Tuning a minibinder against a bacterial TetR family regulator

A lone tryptophan sat among the many arginines of this site on a bacterial TetR family transcriptional regulator. The helical binder faced it with helices 1 and 3. All structures were computed, and every verdict on binding was a prediction from the modelled interface, never a measurement.

Target: MGRSRGDHRTVAASVKARSVTRSRANQKQRTRKDLLQAASRLMKQGLKPGLEEIAAEAMVSRATAYRHFPSIDALLLEASLDVDTPDASKLFSARASGDPVARLQRVDAALHDMILANEAPLRMMLAHSLERAAKGESGEDTPLRQNRRTPLIEAALAPAQADFTPAALDTLIQALALVIGTEAMIVCKDVLQLDDARARRVRRWAIRALVDAARRGGLDEAGMG

Starting binder: SNEEKYDEQNAKLNKFDDEYMEYGSADEEKLKELLKKVEELVEEQEEDYEDVKKNASEDEVSIFLNIWKNTKALVEEVKSLLKDLQ

Structure prediction before any mutation:
Amino acid sequence: MGRSRGDHRTVAASVKARSVTRSRANQKQRTRKDLLQAASRLMKQGLKPGLEEIAAEAMVSRATAYRHFPSIDALLLEASLDVDTPDASKLFSARASGDPVARLQRVDAALHDMILANEAPLRMMLAHSLERAAKGESGEDTPLRQNRRTPLIEAALAPAQADFTPAALDTLIQALALVIGTEAMIVCKDVLQLDDARARRVRRWAIRALVDAARRGGLDEAGMG
Amino acid sequence: SNEEKYDEQNAKLNKFDDEYMEYGSADEEKLKELLKKVEELVEEQEEDYEDVKKNASEDEVSIFLNIWKNTKALVEEVKSLLKDLQ
């Protein structure tokens, strides 16, 4: 047999490799977070930092910064989103209502405020991701977009999960992701030429309609009645 | 609490948005009734905002400011429809 009985060697090497890989992943995550936080500090001072200035602020070498962020545009866009993205714990206190419509409309308002405050960089990030997709550069290891909206939508729905079957809840979350986010702002502004007030009413209405359609027994009163 | 006040304001705004869509340009008397109700909500929101501003986090203050702004925008939409009917 050309393959040895390496179960012990393979198990021991596998344990060591996973331990080293997790330690390296933790180091990469901390360095990446430091770079993002450094970028945010400089941007809040009114600066337009380059990657070298961000690396210096984060106290890492240029070479290290380039390994984590091959593009200054990607770093700046992600820093803007991470700093400004609402946190579910800050949106919902322990005393907050469990009503999914009210909670989702609160998420929509907070995300829309962040989107409007970061409109230019969000548009540039989207343009970059669309260009990559057109060139066939997407992959499982390098997703085209960060999914910042879904965790907030899930947090909004969490108290009312029993109102939905699992399949309806999954569909609702996915449908709400079409309504809550940068793409909805772009459609409303660029395609429909709606002002912000009209766009808000459209999104608020869509949220209510989607939740009502997804509820257990939501059609019994209207459809079987 | 501030969460209850937000939820009450939000529910009222949803109801008024539905009334706006239902009545549209077809019922001047109902639009006048709606305008009065939305203007009363704006006044309530102004009072609530002053209290919230003193006692709440920046994130919570922003949420109240947002819904107050959205309610004011509905006032202007209803006024615009009423002007077109007259």

Below, residues numbered 90 and up belong to the target, and lower numbers to the binder.

Round 1. The replacement p.Asn70Asp changed a helix 3 residue that rested against Arg200. According to the model, binding was essentially unaffected, so the starting design remained the current lead. Asp70 added a salt bridge to Arg200, perhaps too exposed to repay the cost of shedding water.

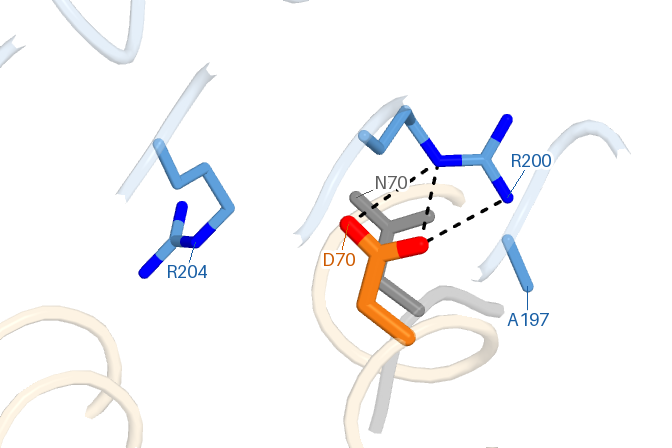
Binder p.Asn70Asp near Arg200, with the old side chain gray, the new one orange and target residues blue. Throughout, dashed lines are the polar contacts of just the one model drawn; the text goes by what most predictions agree on, which may be fewer bonds.

Round 2. On helix 1, p.Asn14Ala removed an amide that hydrogen-bonded to Gln105, Arg204 and Arg208. It produced a large predicted loss of binding and was dropped. No reliable pose emerged, suggesting that these bonds anchored the helix.

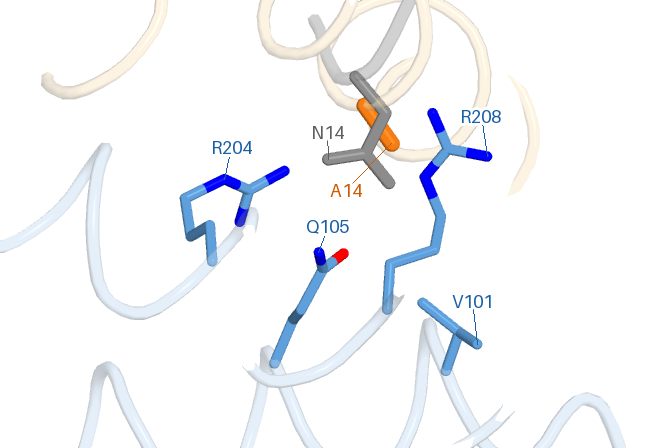
p.Asn14Ala beside Gln105, Arg204 and Arg208.

Round 3. With p.Glu77Gln, helix 3 gave up an acid paired with Arg201. Of the two designs, the current lead was the better predicted binder. Gln77 hydrogen-bonded to Arg198 instead, and Lys69 paired with Asp113, but these apparently could not replace the charge pairing with Arg201.

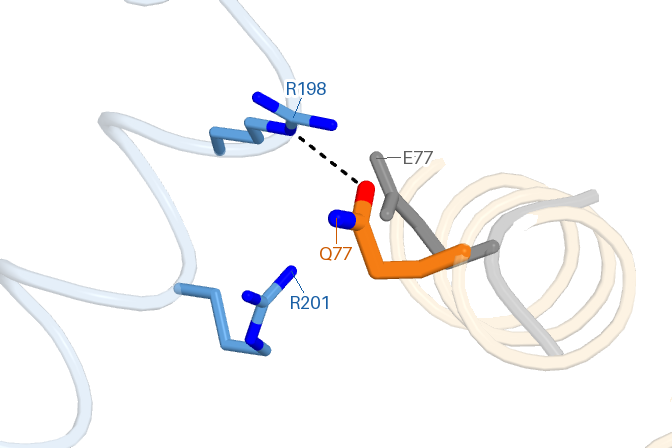
p.Glu77Gln with Arg198 and Arg201.

Round 4. Next, p.Asn70Gln lengthened the amide lying against Arg200. The model showed increased binding, and this variant became the current lead. Gln70 rested on Ala197 and hydrogen-bonded to its backbone. The extra methylene probably supplied the reach that asparagine and aspartate lacked.

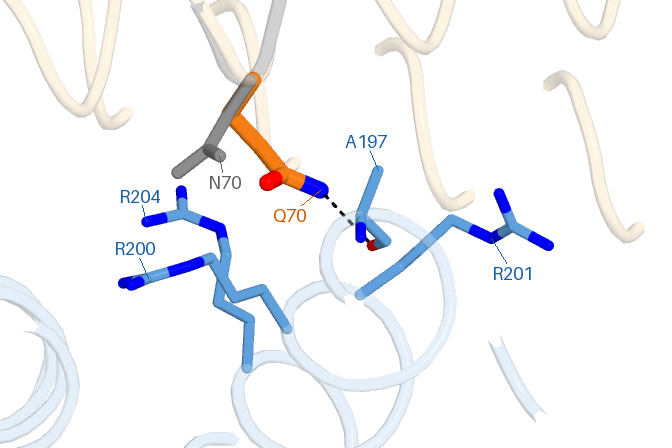
p.Asn70Gln near Ala197 and Arg200.

Round 5. One turn along, p.Ala73Asn enlarged a residue that only grazed Ala197. It produced a predicted loss and was discarded. Asn73 contacted Ala197 and bonded to Arg201, which also paired with Asp17, but Gln70 lost its backbone bond. The new contacts seemed a poor trade for it.

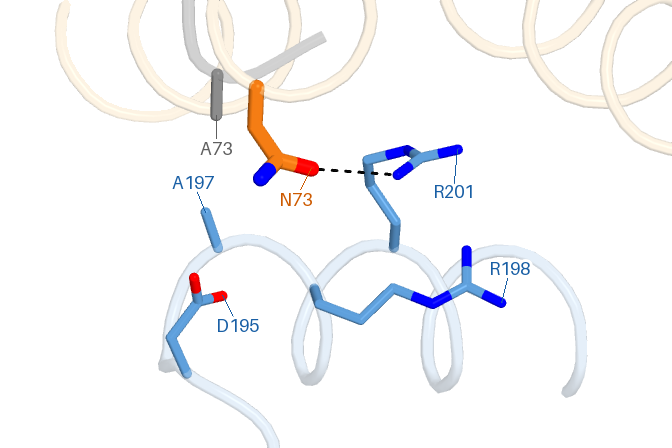
p.Ala73Asn near Ala197 and Arg201.

Round 6. Here p.Glu28Lys and p.Lys54Glu swapped charges on helix 2, with no lasting target contact, while p.Gln70Asn shortened the residue bonded to Ala197. The current lead came out ahead in the prediction. Asn70 bonded to Arg200 instead. Undoing round 4 was the likeliest cause, though the charge swaps were not tested separately.

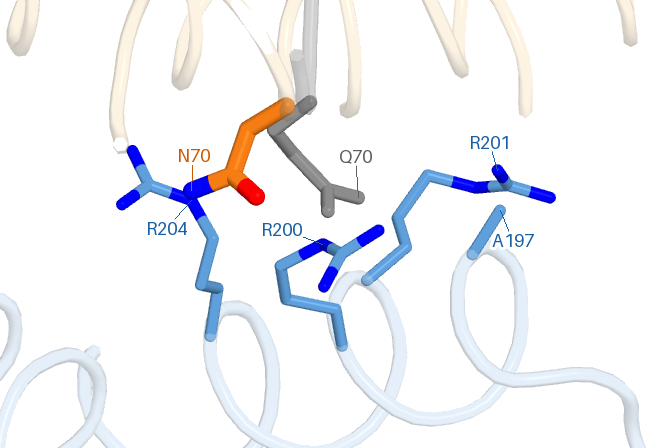
p.Gln70Asn near Ala197 and Arg200.

Round 7. This round combined p.Tyr6Phe, at a ring lying on Arg106, p.Asp17Glu, at an acid against Arg201, and p.Asp84Glu, away from the target. Modelled binding increased, and all three entered the current lead. Phe6 only brushed Arg106 and Glu84 stayed clear, while Glu17 formed salt bridges with Arg204 and Arg208. Elsewhere, Asp7 paired with Arg106 and bonded to the Ser97 backbone, and Lys69 paired with Asp196. The longer acid at 17 was a plausible contributor, but its effect was not isolated.

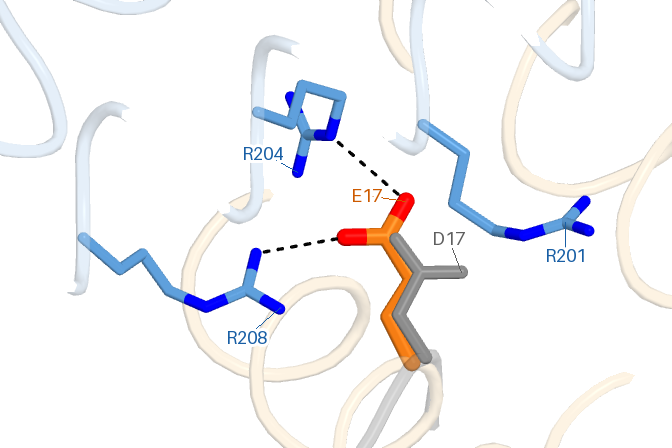
p.Asp17Glu among Arg201, Arg204 and Arg208.

Round 8. On helix 1, p.Asn10Ala removed an amide bonded to Gln105 and Arg204. Predicted binding fell, and the lead stood. Ala10 hardly reached Arg204, so the missing hydrogen bonds probably explained the loss, which was milder than at position 14.

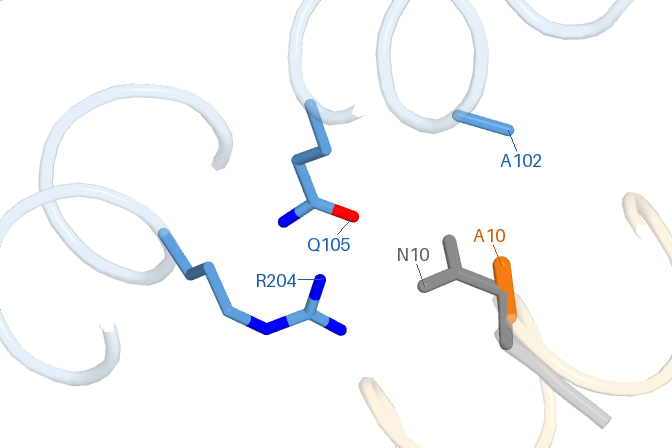
p.Asn10Ala beside Gln105 and Arg204.

Round 9. Together, p.Met21Asp, p.Ser62Lys and p.Gln70Lys altered the residues lying on Trp205, skimming Asp113 and bonding to Ala197, respectively. The current lead was by far the better predicted binder. The variant had no dependable pose. Aspartate would cover the tryptophan poorly, and Lys70 would bring positive charge toward Arg200, so either might have contributed.

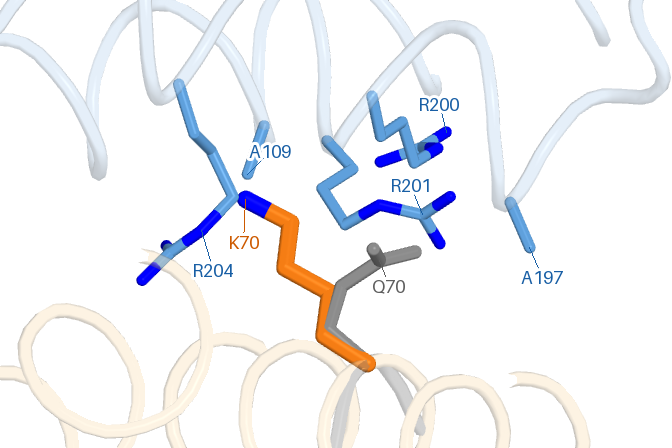
p.Gln70Lys laid onto the lead's pose, near Ala197, Arg200 and Arg204.

Round 10. The replacement p.Glu17Tyr removed the acid bridging Arg204 and Arg208, while p.Tyr20Thr and p.Ser62Tyr changed residues that grazed Arg201 and Asp113, respectively. Modelled binding decreased sharply, and the set was rejected. The binder shifted, with Tyr17 against Arg201 and Arg204, Thr20 against Arg201, and Tyr62 against Lys90 and Leu91. This packing apparently could not offset the lost salt bridges at 17 and 7, or the lost bonds from Glu3 and Asp7 to the target's loop.

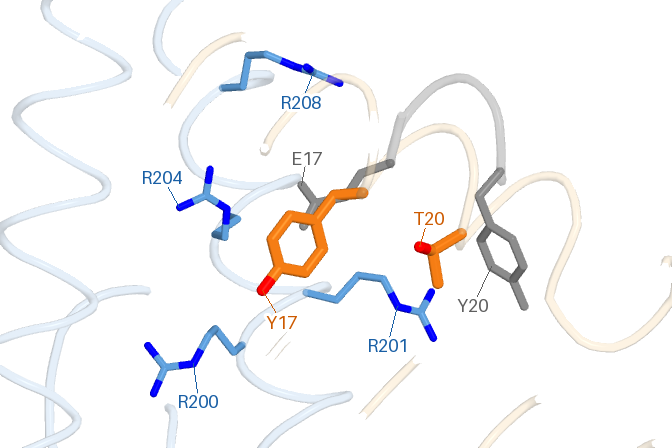
p.Glu17Tyr and p.Tyr20Thr near Arg201, Arg204 and Arg208.

Round 11. Next came p.Asp7Trp, p.Asn14Trp and p.Gln70Trp, at residues bonded respectively to Ser97 and Arg106, to Gln105, Arg204 and Arg208, and to Ala197. They produced a large predicted loss and were dropped. The model found no convincing pose, probably because bulky rings could not reproduce those close polar contacts.

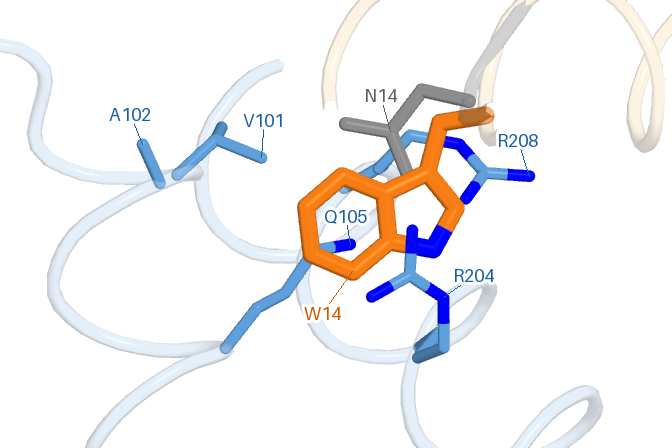
p.Asn14Trp laid onto the lead's pose, near Gln105, Arg204 and Arg208.

Round 12. On helix 3, p.Ser62Asp, p.Ile63Leu and p.Ala73Met changed residues that skimmed Asp113, rested on Arg106 and grazed Ala197, respectively. The prediction strongly favored the current lead. Asp62 made no lasting contact, Leu63 still met Arg106, and Met73 lay on Ala197. Glu3 gained a bond to the Ala96 backbone as Asp7 lost its bond to Ser97. Asp113 may have repelled Asp62, but the contacts did not explain so large a drop.

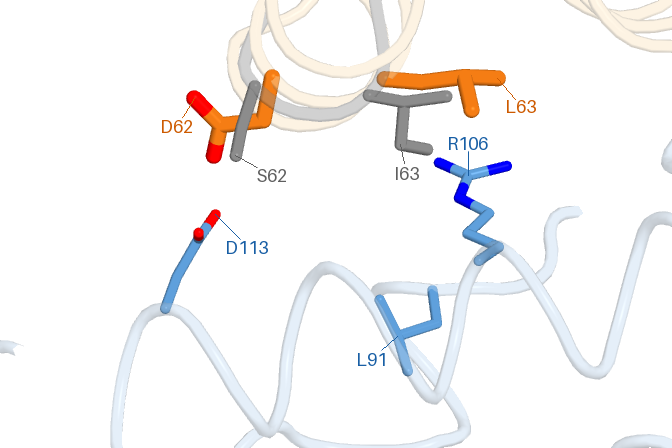
p.Ile63Leu and p.Ser62Asp near Leu91, Arg106 and Asp113.

Round 13. With p.Asn14Gln, the amide bonded to Gln105, Arg204 and Arg208 grew longer. According to the model, binding decreased, so Asn14 stayed. Gln14 kept the Gln105 bond but no longer hydrogen-bonded to the arginines, and Glu17 lost its bridge to Arg208. The extra length that suited position 70 apparently misplaced the amide here.

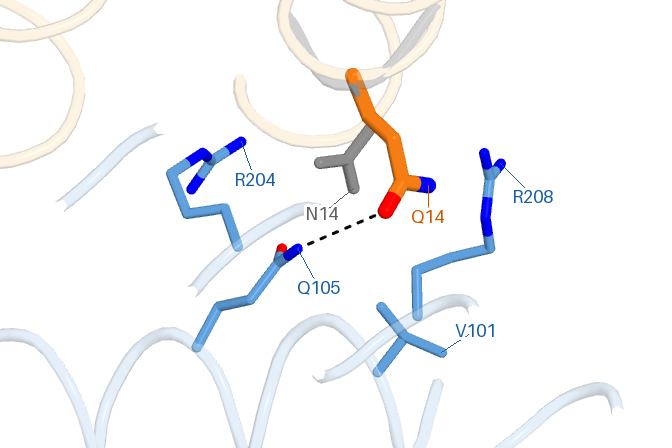
p.Asn14Gln beside Gln105, Arg204 and Arg208.

Round 14. The replacement p.Asn14Asp charged that same position, p.Asp18Trp removed a salt bridge to Arg208, and p.Tyr20Asp changed a ring grazing Arg201. The set produced a steep predicted loss and was discarded. Asp14 bonded to Gln105 and paired with Arg208, Trp18 lay on Trp205, and Asp20 had no lasting partner. Glu17 lost Arg208, Lys69 lost Asp196, and Gln70 lost its Ala197 bond, suggesting a disturbance across both helices.

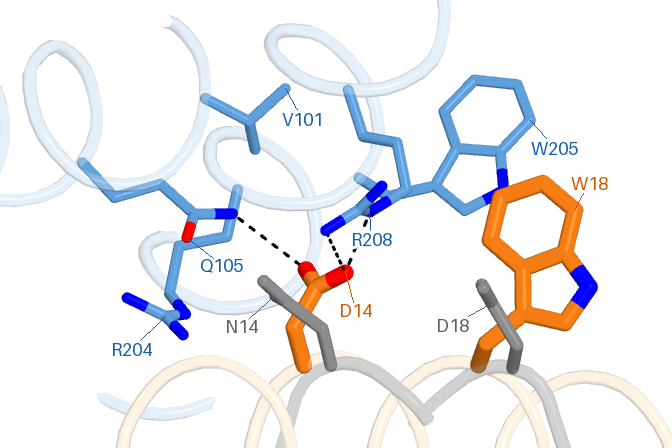
p.Asn14Asp and p.Asp18Trp near Gln105, Trp205 and Arg208.

Round 15. Here p.Glu3Arg reversed a charge that engaged Ser93 and Arg106, p.Glu17Asp shortened the acid bridging Arg204 and Arg208, and p.Leu74Phe enlarged a residue brushing Arg201. The current lead remained much the better predicted binder. Arg3 sat close to Arg106, Asp17 paired only with Arg201, Phe74 lay on Arg201, and Gln70 traded Ala197 for Arg204. Repulsion and lost reach probably both mattered.

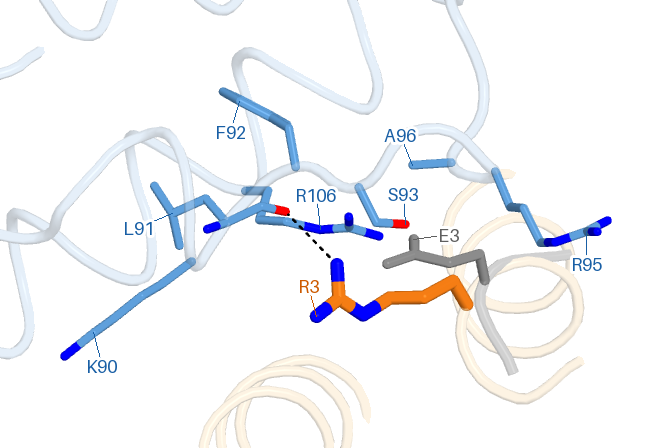
p.Glu3Arg near Ser93, Arg95, Ala96 and Arg106.

Round 16. On helix 1, p.Glu22Arg reversed a charge with no lasting target contact. Modelled binding was about the same, and the lead was kept. Arg22 also stayed clear, which probably explained the tolerance. Lys69 lost its bridge to Asp196 at no evident cost.

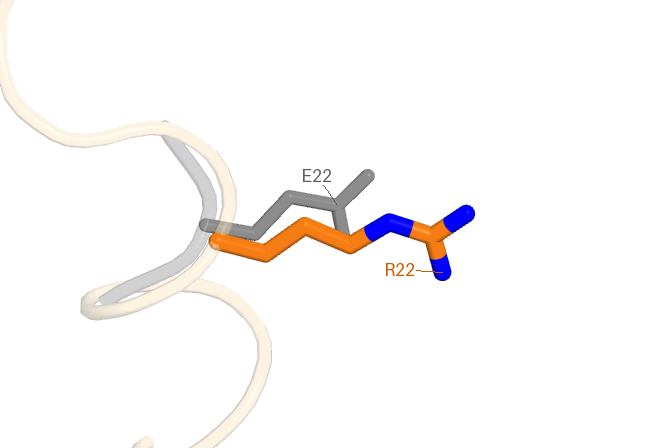
p.Glu22Arg, with no target residue close enough to draw.

Round 17. Together, p.Glu3Met, p.Asn10Met and p.Lys69Glu replaced the partners of Ser93 and Arg106, of Gln105 and Arg204, and of Asp196, respectively. They produced a large predicted loss and were rejected. No trustworthy pose remained. The methionines presumably could not replace the polar bonds, and Glu69 may have been repelled by Asp196.

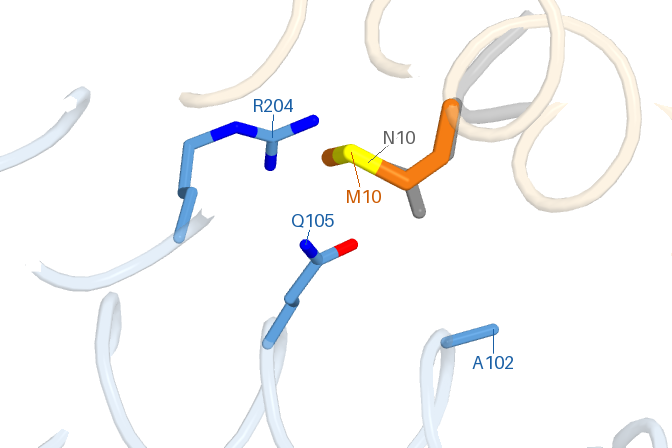
p.Asn10Met laid onto the lead's pose, near Ala102, Gln105 and Arg204.

Round 18. This round combined p.Asp7Leu, at the partner of Ser97 and Arg106, p.Asn14Asp, at the amide bonded to Gln105, Arg204 and Arg208, and p.Glu77Pro, at an acid bridging Arg198 and Arg201. The prediction favored the current lead by a wide margin. The variant had no credible pose. Lost salt bridges, the missing amide and a proline within helix 3 could all have contributed.

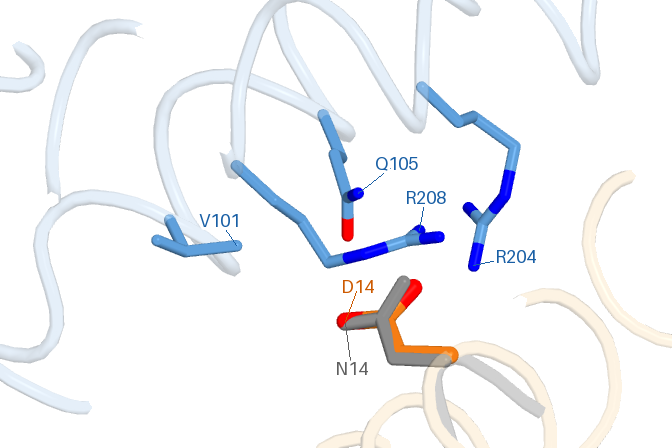
p.Asn14Asp laid onto the lead's pose, near Gln105, Arg204 and Arg208.

The best design was the lead from round 7, carrying p.Tyr6Phe, p.Asp17Glu, p.Asn70Gln and p.Asp84Glu. It was predicted to bind far better than the start, with a confidently modelled interface.

Final binder: SNEEKFDEQNAKLNKFEDEYMEYGSADEEKLKELLKKVEELVEEQEEDYEDVKKNASEDEVSIFLNIWKQTKALVEEVKSLLKELQ

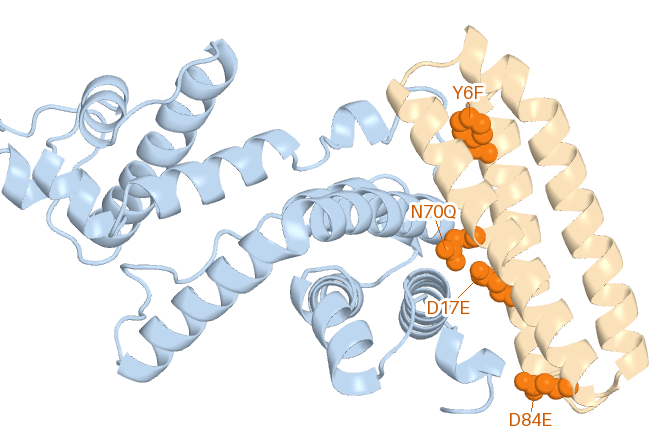
The final complex, with the target pale blue, the binder pale orange and side chains changed from the start as orange spheres.

Overall, the predictions favored amides of the right length, surrounded by acids facing the target's arginines. Single replacements supported asparagine at 10 and especially 14 for the cluster around Gln105 and Arg204, glutamine at 70 for the Ala197 backbone, glutamate at 77 for Arg201, and a small alanine at 73. Evidence from combined replacements was less direct, but pointed to acids at 3 and 7 for Arg106 and the nearby loop, glutamate at 17 for Arg204 and Arg208, aspartate at 18 for Arg208, and methionine at 21 against Trp205. The predictions argued against bulky or hydrophobic replacements at the polar anchors, positive charges facing arginines, and new contacts gained at the expense of established hydrogen bonds.